# Side-chain replacements in a minibinder against a Maricaulis DUF2794 protein

The target was the DUF2794 domain-containing protein from Maricaulis.

Target sequence: MQSLSPFAKRKPDPVMWNRRELDAILRVYGRFVAQGEWKDYAIDGLRTEAVFSIFRRASEVPMFTVVKTPADTNRQGQYKVIAMSGQILKRGNDLTQVMKVFEKKKFQVID

Starting binder: QNKFLSYEEFKKYFKAVKKYKNPIRALYEFVVYQYKKLKKTKNPKKRIQLIQIIEFFAEELIEAIKKIKKKLKKQ

This is the structural model for those sequences.
């Protein structure tokens, strides 16, 4: 039997980025778009998390993912940034602060 | 209140920025790419999300143009 939930007949709504959260992501993402460094993205709402995927180009794997997992709010925080390696670069409950991981020198454009 | 750029104003400032390394070309190409996605997208939730993204980057593009416009007037 392939039943997904014994407690409800209808599917729960996926986890989604709200407008303020997407704005916080775009303020950082947009700098890299403006520099020509990041040229694509994907946005996914899943059952347990919302994902913003960052691509240098339309490639098979994202360079980074920004993830919201609401169930983690009372643990290490609901927001995190994950590198292509799978390493968590920063996490917390303040998305603006988590996104500041991209303000480190290694993410800046060098002429 | 937001100010709409006329087509002729856009052409003028796009030509002016050709000389300089600046974000306008990258932002313009990104907005065009998102608009192409919008034309192919039928899911209403995805269309709304694309429109928000286009709006954000259109505003970034306008701000970049305003900066160049201000610089050109001072010369």
């Amino acid at each position: 039997m392939q039943s997904l939930s014994p407690f409800a007949k209808r599917k729960p709504d996926p986890v989604m980025w709200n407008r303020r959260e997407l704005d916080a992501i775009l303020r950082v993402y947009g700098r890299f778009v403006a520099q020509g460094e990041w040229k694509d993205y994907a946005i996914d709402g899943l059952r347990t998390e919302a994902v913003f995927s960052i691509f240098r180009r339309a490639s098979e794997v994202p360079m980074f993912t920004v993830v919201k997992t609401p169930a983690d709010t009372n643990r290490q925080g609901q927001y995190k940034v994950i590198a292509m390696s799978g390493q968590i670069l920063k996490r917390g409950n303040d998305l603006t602060q988590v996104m500041k991981v991209f303000e480190k020198k290694k993410f800046q454009v060098i002429d | 209140q937001n100010k709409f750029l006329s087509y002729e104003e856009f052409k003028k400032y796009f030509k002016a920025v050709k000389k300089y390394k600046n974000p306008i070309r990258a932002l313009y190409e990104f907005v065009v790419y998102q608009y192409k996605k919008l034309k192919k997208t039928k899911n209403p939730k995805k269309r709304i999300q694309l429109i928000q993204i286009i709006e954000f980057f259109a505003e970034e593009l306008i701000e970049a143009i305003k900066k160049i416009k201000k610089k050109l007037k001072k010369q």

All structures and binding changes described here were predicted by computer, not measured at the bench.

## Round 1: A26N

A26, in the binder's first helix, rested against target A34. Replacing it with asparagine was predicted to improve binding greatly, and the variant became the running best. N26 kept the contact and added a hydrogen bond to the backbone of target A34, which probably anchored this end of the helix.

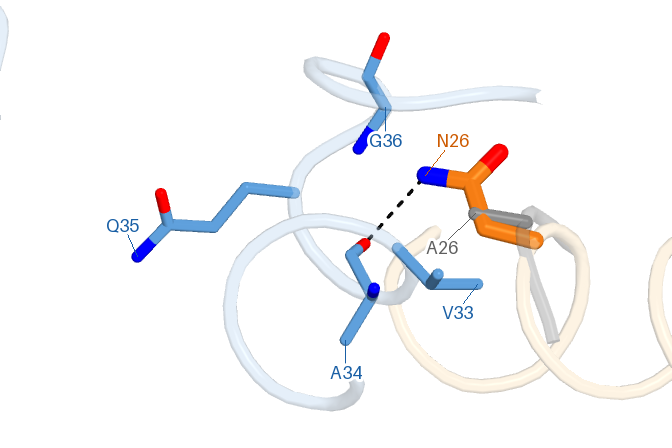
A26N beside target V33, A34, Q35 and G36, with the old side chain gray, the new one orange and target residues blue. These views use one predicted model apiece and draw its polar contacts as dashes; a bond that most other predictions lack is treated as absent in the text.

## Round 2: Y33R+I53K+F56L+F57D

Binder Y33 hydrogen-bonded to target D40, while I53, F56 and F57 in the second helix covered target L26, R27, Y29, G30, V33 and Y41. The variant came out far behind in the prediction and was dropped. It could not be placed reliably, but burying charges in a largely hydrophobic patch was a plausible cause.

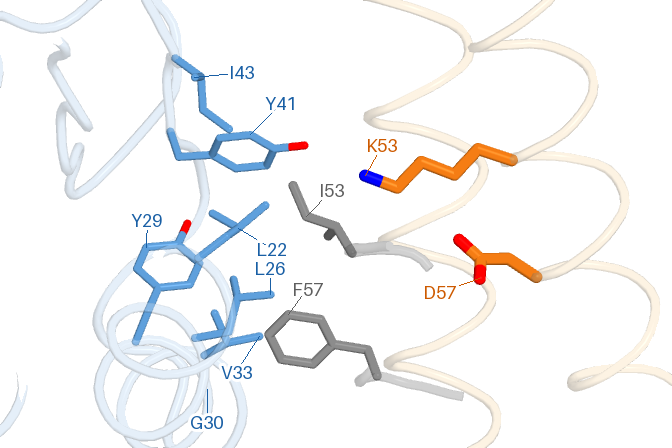
F57D and I53K laid onto the earlier pose, near target L26, Y29, V33 and Y41.

## Round 3: N26V+K45W+Q52R+E55K

N26 bonded to target A34, Q52 to target R19 and D23, and E55 formed a salt bridge with that arginine. K45 had no steady partner. The modelled interaction got weaker, so the running best stayed. W45 reached target D13, P14 and M16, and R52 bonded to the backbone of target W17. These gains apparently could not offset losses that included the N26 hydrogen bond and the salt bridge.

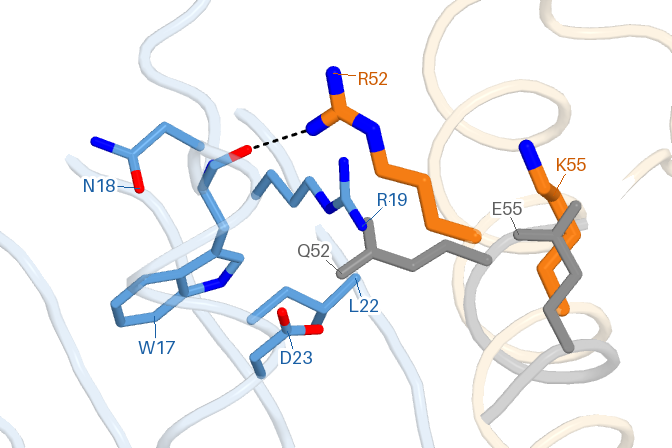
Q52R and E55K near target W17, R19, L22 and D23.

## Round 4: K46M

K46, in the second helix, made no lasting target contact. Methionine left predicted binding about the same and was not kept. It only grazed target I43, probably burying too little surface to matter.

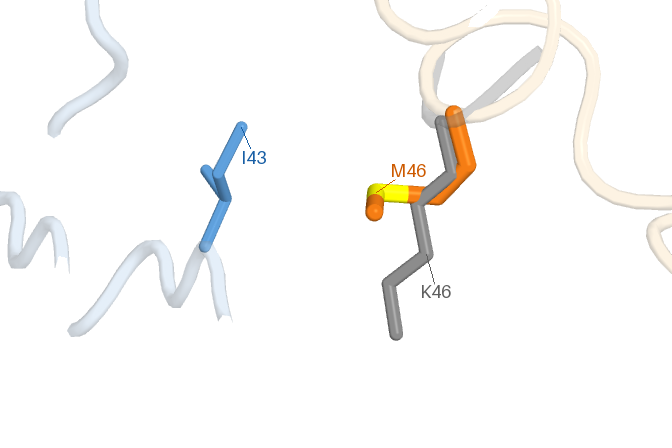
K46M beside target I43.

## Round 5: P23W+R25K+F30H+Y33M

Along the first helix, P23 touched target A34, F30 lay against target Y29, V33 and Y41, and Y33 bonded to target D40. R25 had no regular partner. This set was predicted to stabilize the complex and was carried forward.

H30 preserved the ring's packing and added a hydrogen bond to target Y29. W23 still met target A34, M33 lay against target D40 without a hydrogen bond, and K25 stayed free. Target Y41 gained a backbone bond from binder K37 and lost its bond from Q34. Histidine's polar ring may have helped, though its effect was not isolated.

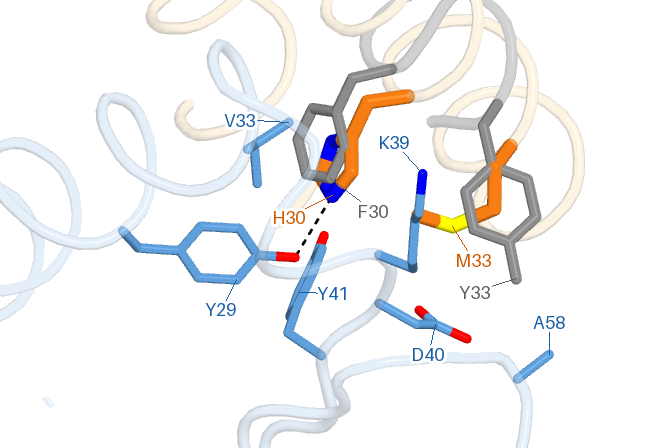
F30H and Y33M near target Y29, V33, D40 and Y41.

## Round 6: N22S+Q52K+E55R+F57M

N22 brushed target A34, Q52 and E55 lay by target R19, and F57 covered target Y29, G30 and V33. The replacements were predicted to impair binding and were discarded. S22 changed little, but K52 and R55 disengaged, and M57 held only target Y29. Positive charges beside an arginine and the loss of a broad ring were both plausible costs.

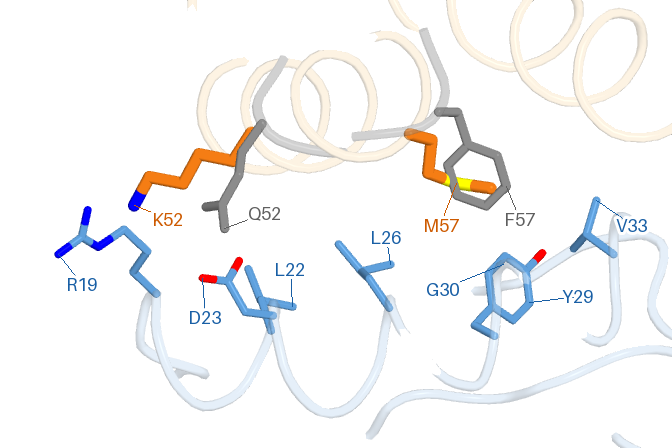
F57M and Q52K near target R19, D23, Y29, G30 and V33.

## Round 7: K19I+K37R+Q49M+A64Y

K37 paired with target D40 and bonded to the backbone of target Y41, while Q49 touched target L22 and I43. K19 and A64 lacked steady contacts. The variant was less likely to bind, by the model, and was set aside. R37 kept the salt bridge without the backbone bond, and both M49 and I53 lost target L22. Those losses may have outweighed Y64's new contact with target A34.

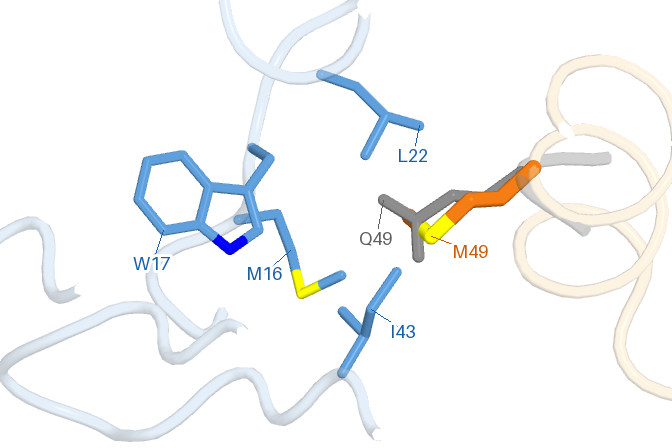
Q49M among target M16, W17, L22 and I43.

## Round 8: K19N+N22W+N26M+Q52E

N22 skimmed target A34, N26 bonded to its backbone, Q52 bonded to target D23, and K19 was free. The modelled interaction got much weaker, and nothing was kept. No dependable arrangement emerged, so the reasons were conjectural: methionine could not reproduce asparagine's hydrogen bond, and E52 may have repelled target D23.

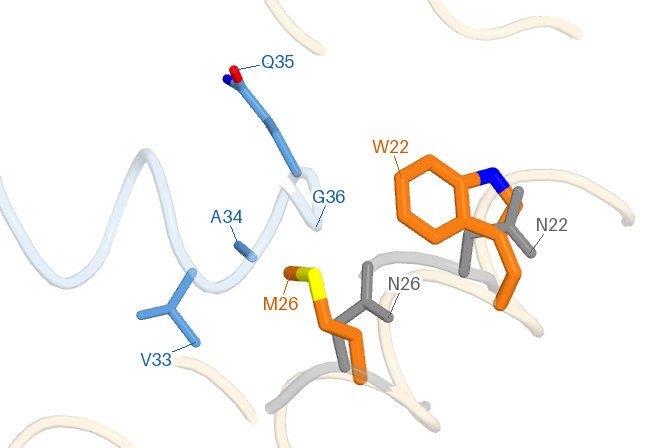
N26M and N22W laid onto the earlier pose, beside target V33 through G36.

## Round 9: Q49L

Q49, in the second helix, sat against target L22 and I43. Leucine came out about level in the prediction and was not adopted. It also reached target M16, while binder K46 bonded to the backbone of target I43 and L50 met target Y41. The added contacts did not explain the flat result.

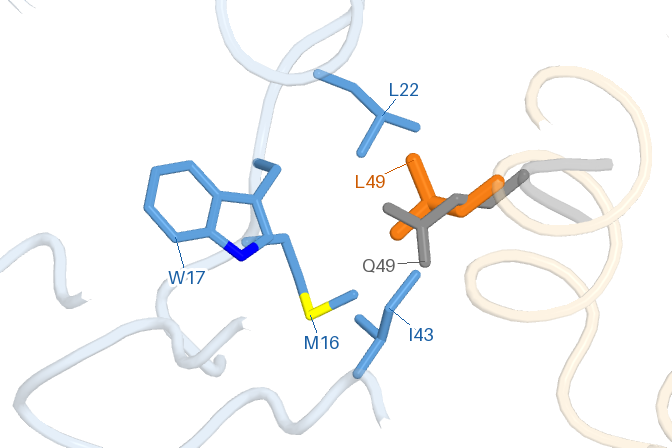
Q49L among target M16, W17, L22 and I43.

## Round 10: H30Y

H30 hydrogen-bonded to target Y29 and nestled against target V33 and Y41. Tyrosine alone was predicted to destabilize the complex severely, so histidine stayed. The model gave no trustworthy placement. Since phenylalanine had fitted here, tyrosine's extra hydroxyl may have lacked room or a bonding partner.

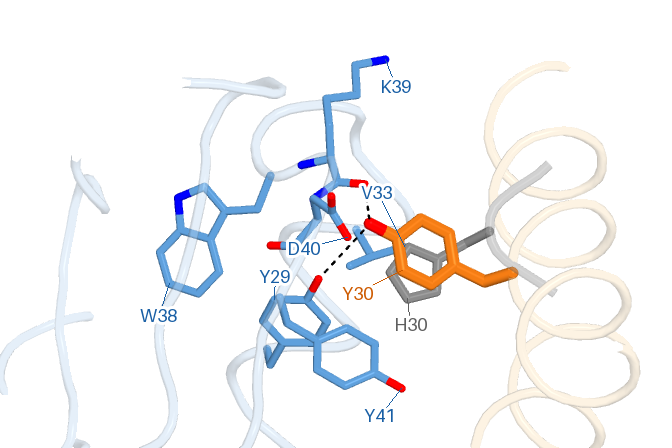
H30Y near target Y29, V33, K39 and Y41.

## Round 11: F10Y+W23I+L27A+H30F

W23 and L27 both touched target A34, H30 bonded to target Y29, and F10 was outside the interface. This combination fell far behind the running best in the prediction. Y10 stayed free and I23 kept its contact, but the short A27 no longer reached the target, and F30 packed without the hydrogen bond. Together these changes probably loosened the first helix's hold.

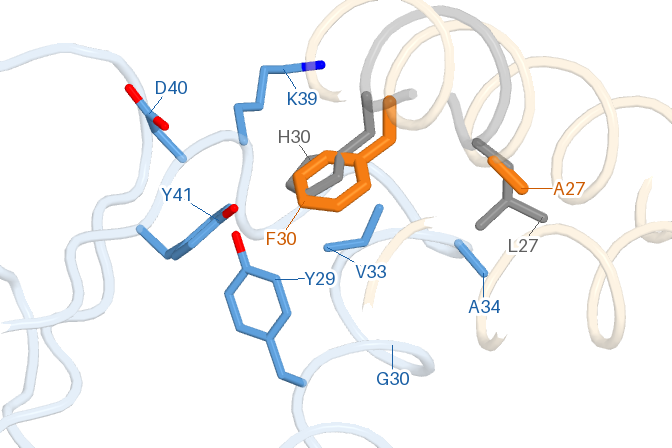
H30F and L27A near target Y29, V33, A34 and Y41.

## Round 12: Q34N+K45Q+K46M+Q49L

Binder Q34 leaned on target Y41, and Q49 on target L22 and I43. Neither lysine had a steady partner. The modelled interaction got stronger, making this the running best.

The shorter N34 hydrogen-bonded to target Y41. Q45 grazed target M16, M46 settled against target I43, L49 spanned target M16, L22 and I43, and E55 regained its salt bridge with target R19. K46M and Q49L had each been neutral alone, so the gain may have come from their combined hydrophobic cover, from the other replacements, or from both.

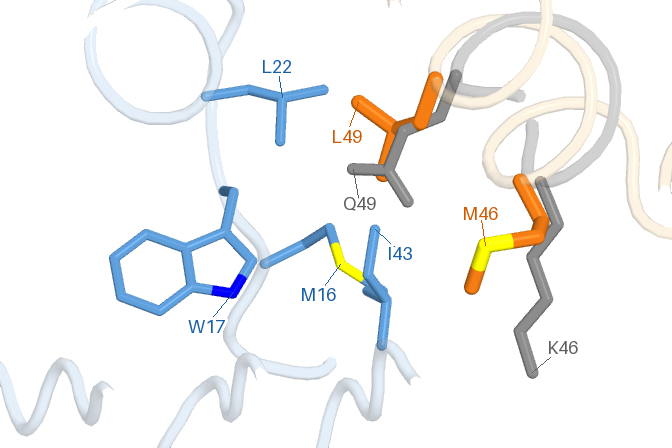
Q49L and K46M beside target M16, W17, L22 and I43.

## Round 13: L27F+L49E+L50F+Q52L

L27 touched target A34, L49 covered the patch around target L22, L50 brushed target Y41, and Q52 bonded to the backbone of target R19. The set was predicted to impair binding and was dropped. Both phenylalanines added packing, and E49 bonded to the backbone of target W17. However, L52 lost the hydrogen bond, and binder M46 and I53 slipped off target I43 and L22, respectively. A charge at position 49 may have disturbed this nonpolar cluster.

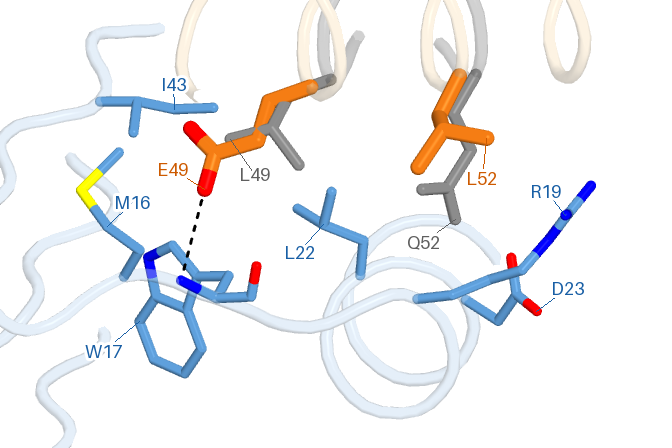
L49E and Q52L near target W17, R19, L22 and I43.

## Round 14: Y20L

Y20, in the first helix, had no persistent target contact. Predicted binding was essentially unchanged, and tyrosine stayed. Leucine made no contact either, as expected of a position away from the interface.

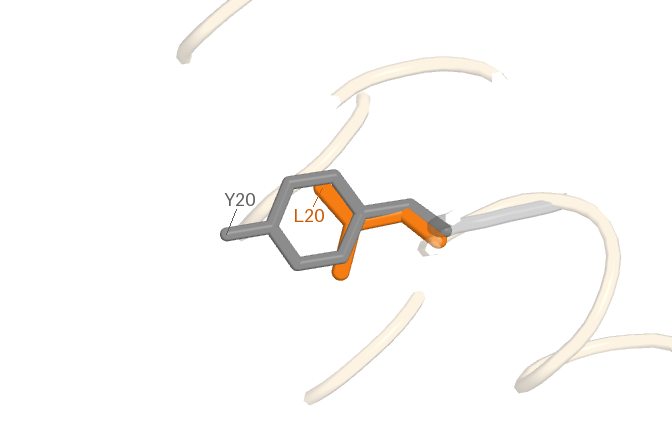
Y20L, with no target residue close enough to draw.

## Round 15: L49Y+I53L+E55Y+F56D

L49 and I53 shared target L22, E55 paired with target R19, and F56 lay across target L26, R27 and G30. The variant was much less likely to bind, by the model, and was discarded. Y49 gained target W17, but L53 lost target L22 and Y55 gave up the salt bridge. D56 put a negative charge near target D23, probably trading useful packing for repulsion.

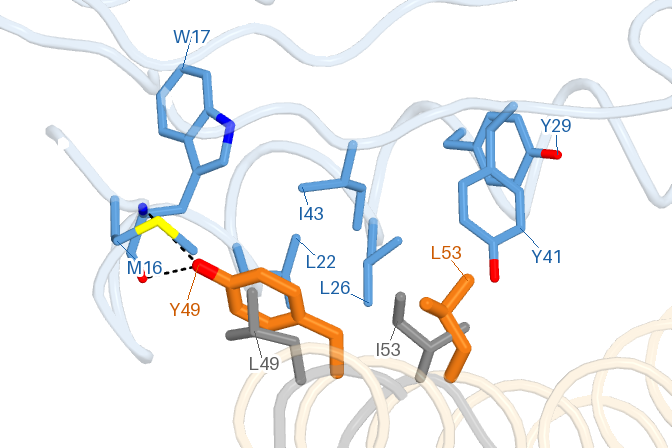
L49Y and I53L near target W17, L22, L26 and Y41.

## Round 16: N22L+H30M+M33H+L49W

N22 skimmed target A34, H30 bonded to target Y29, M33 covered target D40 and Y41, and L49 met target M16, L22 and I43. The prediction was roughly a tie, leaving the running best in place. Binder L22 and H33 made only glancing contacts, and M30 packed without histidine's hydrogen bond. W49 extended to target W17 and D44, bonding to the former's backbone. Gains there may have balanced losses on the first helix.

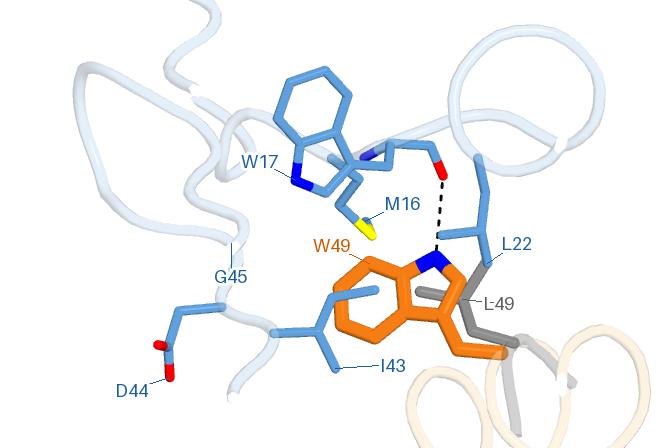
L49W among target M16, W17, L22, I43 and D44.

## Round 17: N26H+L27V+N34V+M46W

N26 and L27 held target A34, binder N34 bonded to target Y41, and M46 touched target I43. The replacements were predicted to destabilize the complex greatly and were not kept. V34 lost its hydrogen bond, yet V27 stayed in contact, H26 bonded to the backbone of target A34 and G36, and W46 spread over more surface. The contacts did not account for so large a drop.

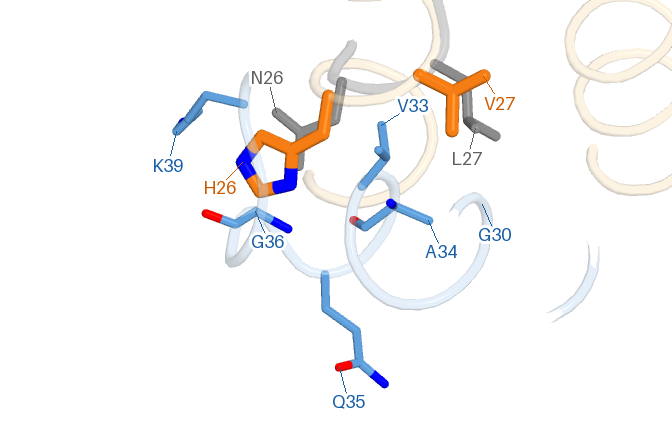
N26H and L27V near target V33, A34 and G36.

## Round 18: L50Y+E55L+F56M+F57L

L50 brushed target Y41, E55 paired with target R19, and the two phenylalanines covered the target helix from L26 to V33. The variant came out far behind in the prediction and was dropped. Y50 added little, L55 lost the salt bridge, M56 lost target R27, and L57 only grazed target G30 and V33. Thinner packing and the missing charge pair probably both contributed.

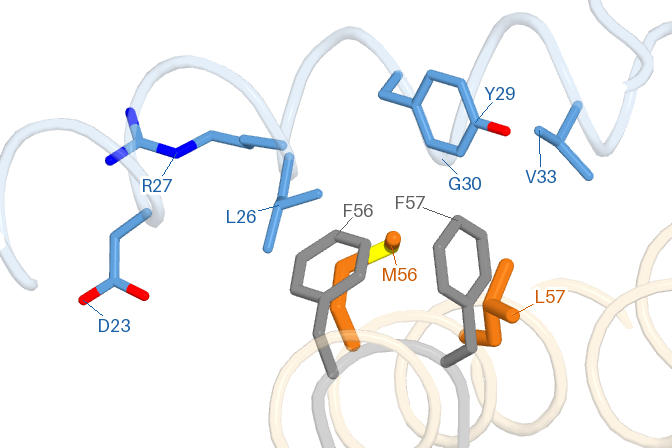
F56M and F57L near target L26, R27, Y29, G30 and V33.

## The resulting design and the target's preferences

The best design came from round 12 and was predicted to bind far better than the start. It carried P23W+R25K+A26N+F30H+Y33M+Q34N+K45Q+K46M+Q49L.

Final binder: QNKFLSYEEFKKYFKAVKKYKNWIKNLYEHVVMNYKKLKKTKNPQMRILLIQIIEFFAEELIEAIKKIKKKLKKQ

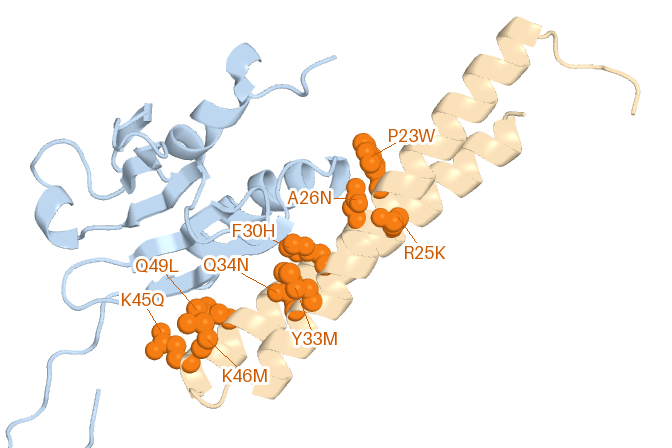
The final complex, with the target pale blue, the binder pale orange and side chains that differ from the start as orange spheres.

On the binder's first helix, the predictions favored compact hydrogen-bonding side chains. N26 against the backbone of target A34 was the only gain shown by a single replacement. H30 against target Y29 and N34 against target Y41 arrived within favorable combinations. Around them, W23 and L27 covered target A34, while M33 and the positively charged K37 engaged target D40 and Y41.

On the second helix, the predictions favored hydrophobic cover: M46, L49 and I53 over target M16, L22, L26 and I43, and aromatic F56 and F57 around target G30. At the polar edge, neutral Q52 and acidic E55 suited target R19.

The clearest thing to avoid was tyrosine at binder position 30. Combinations also fared worse in the model when they removed N26, replaced F56 or F57, put charges at 49, 52 or 53, or gave up the acid at 55, though none of these effects was isolated. Extra contacts alone were no guarantee of better predicted binding.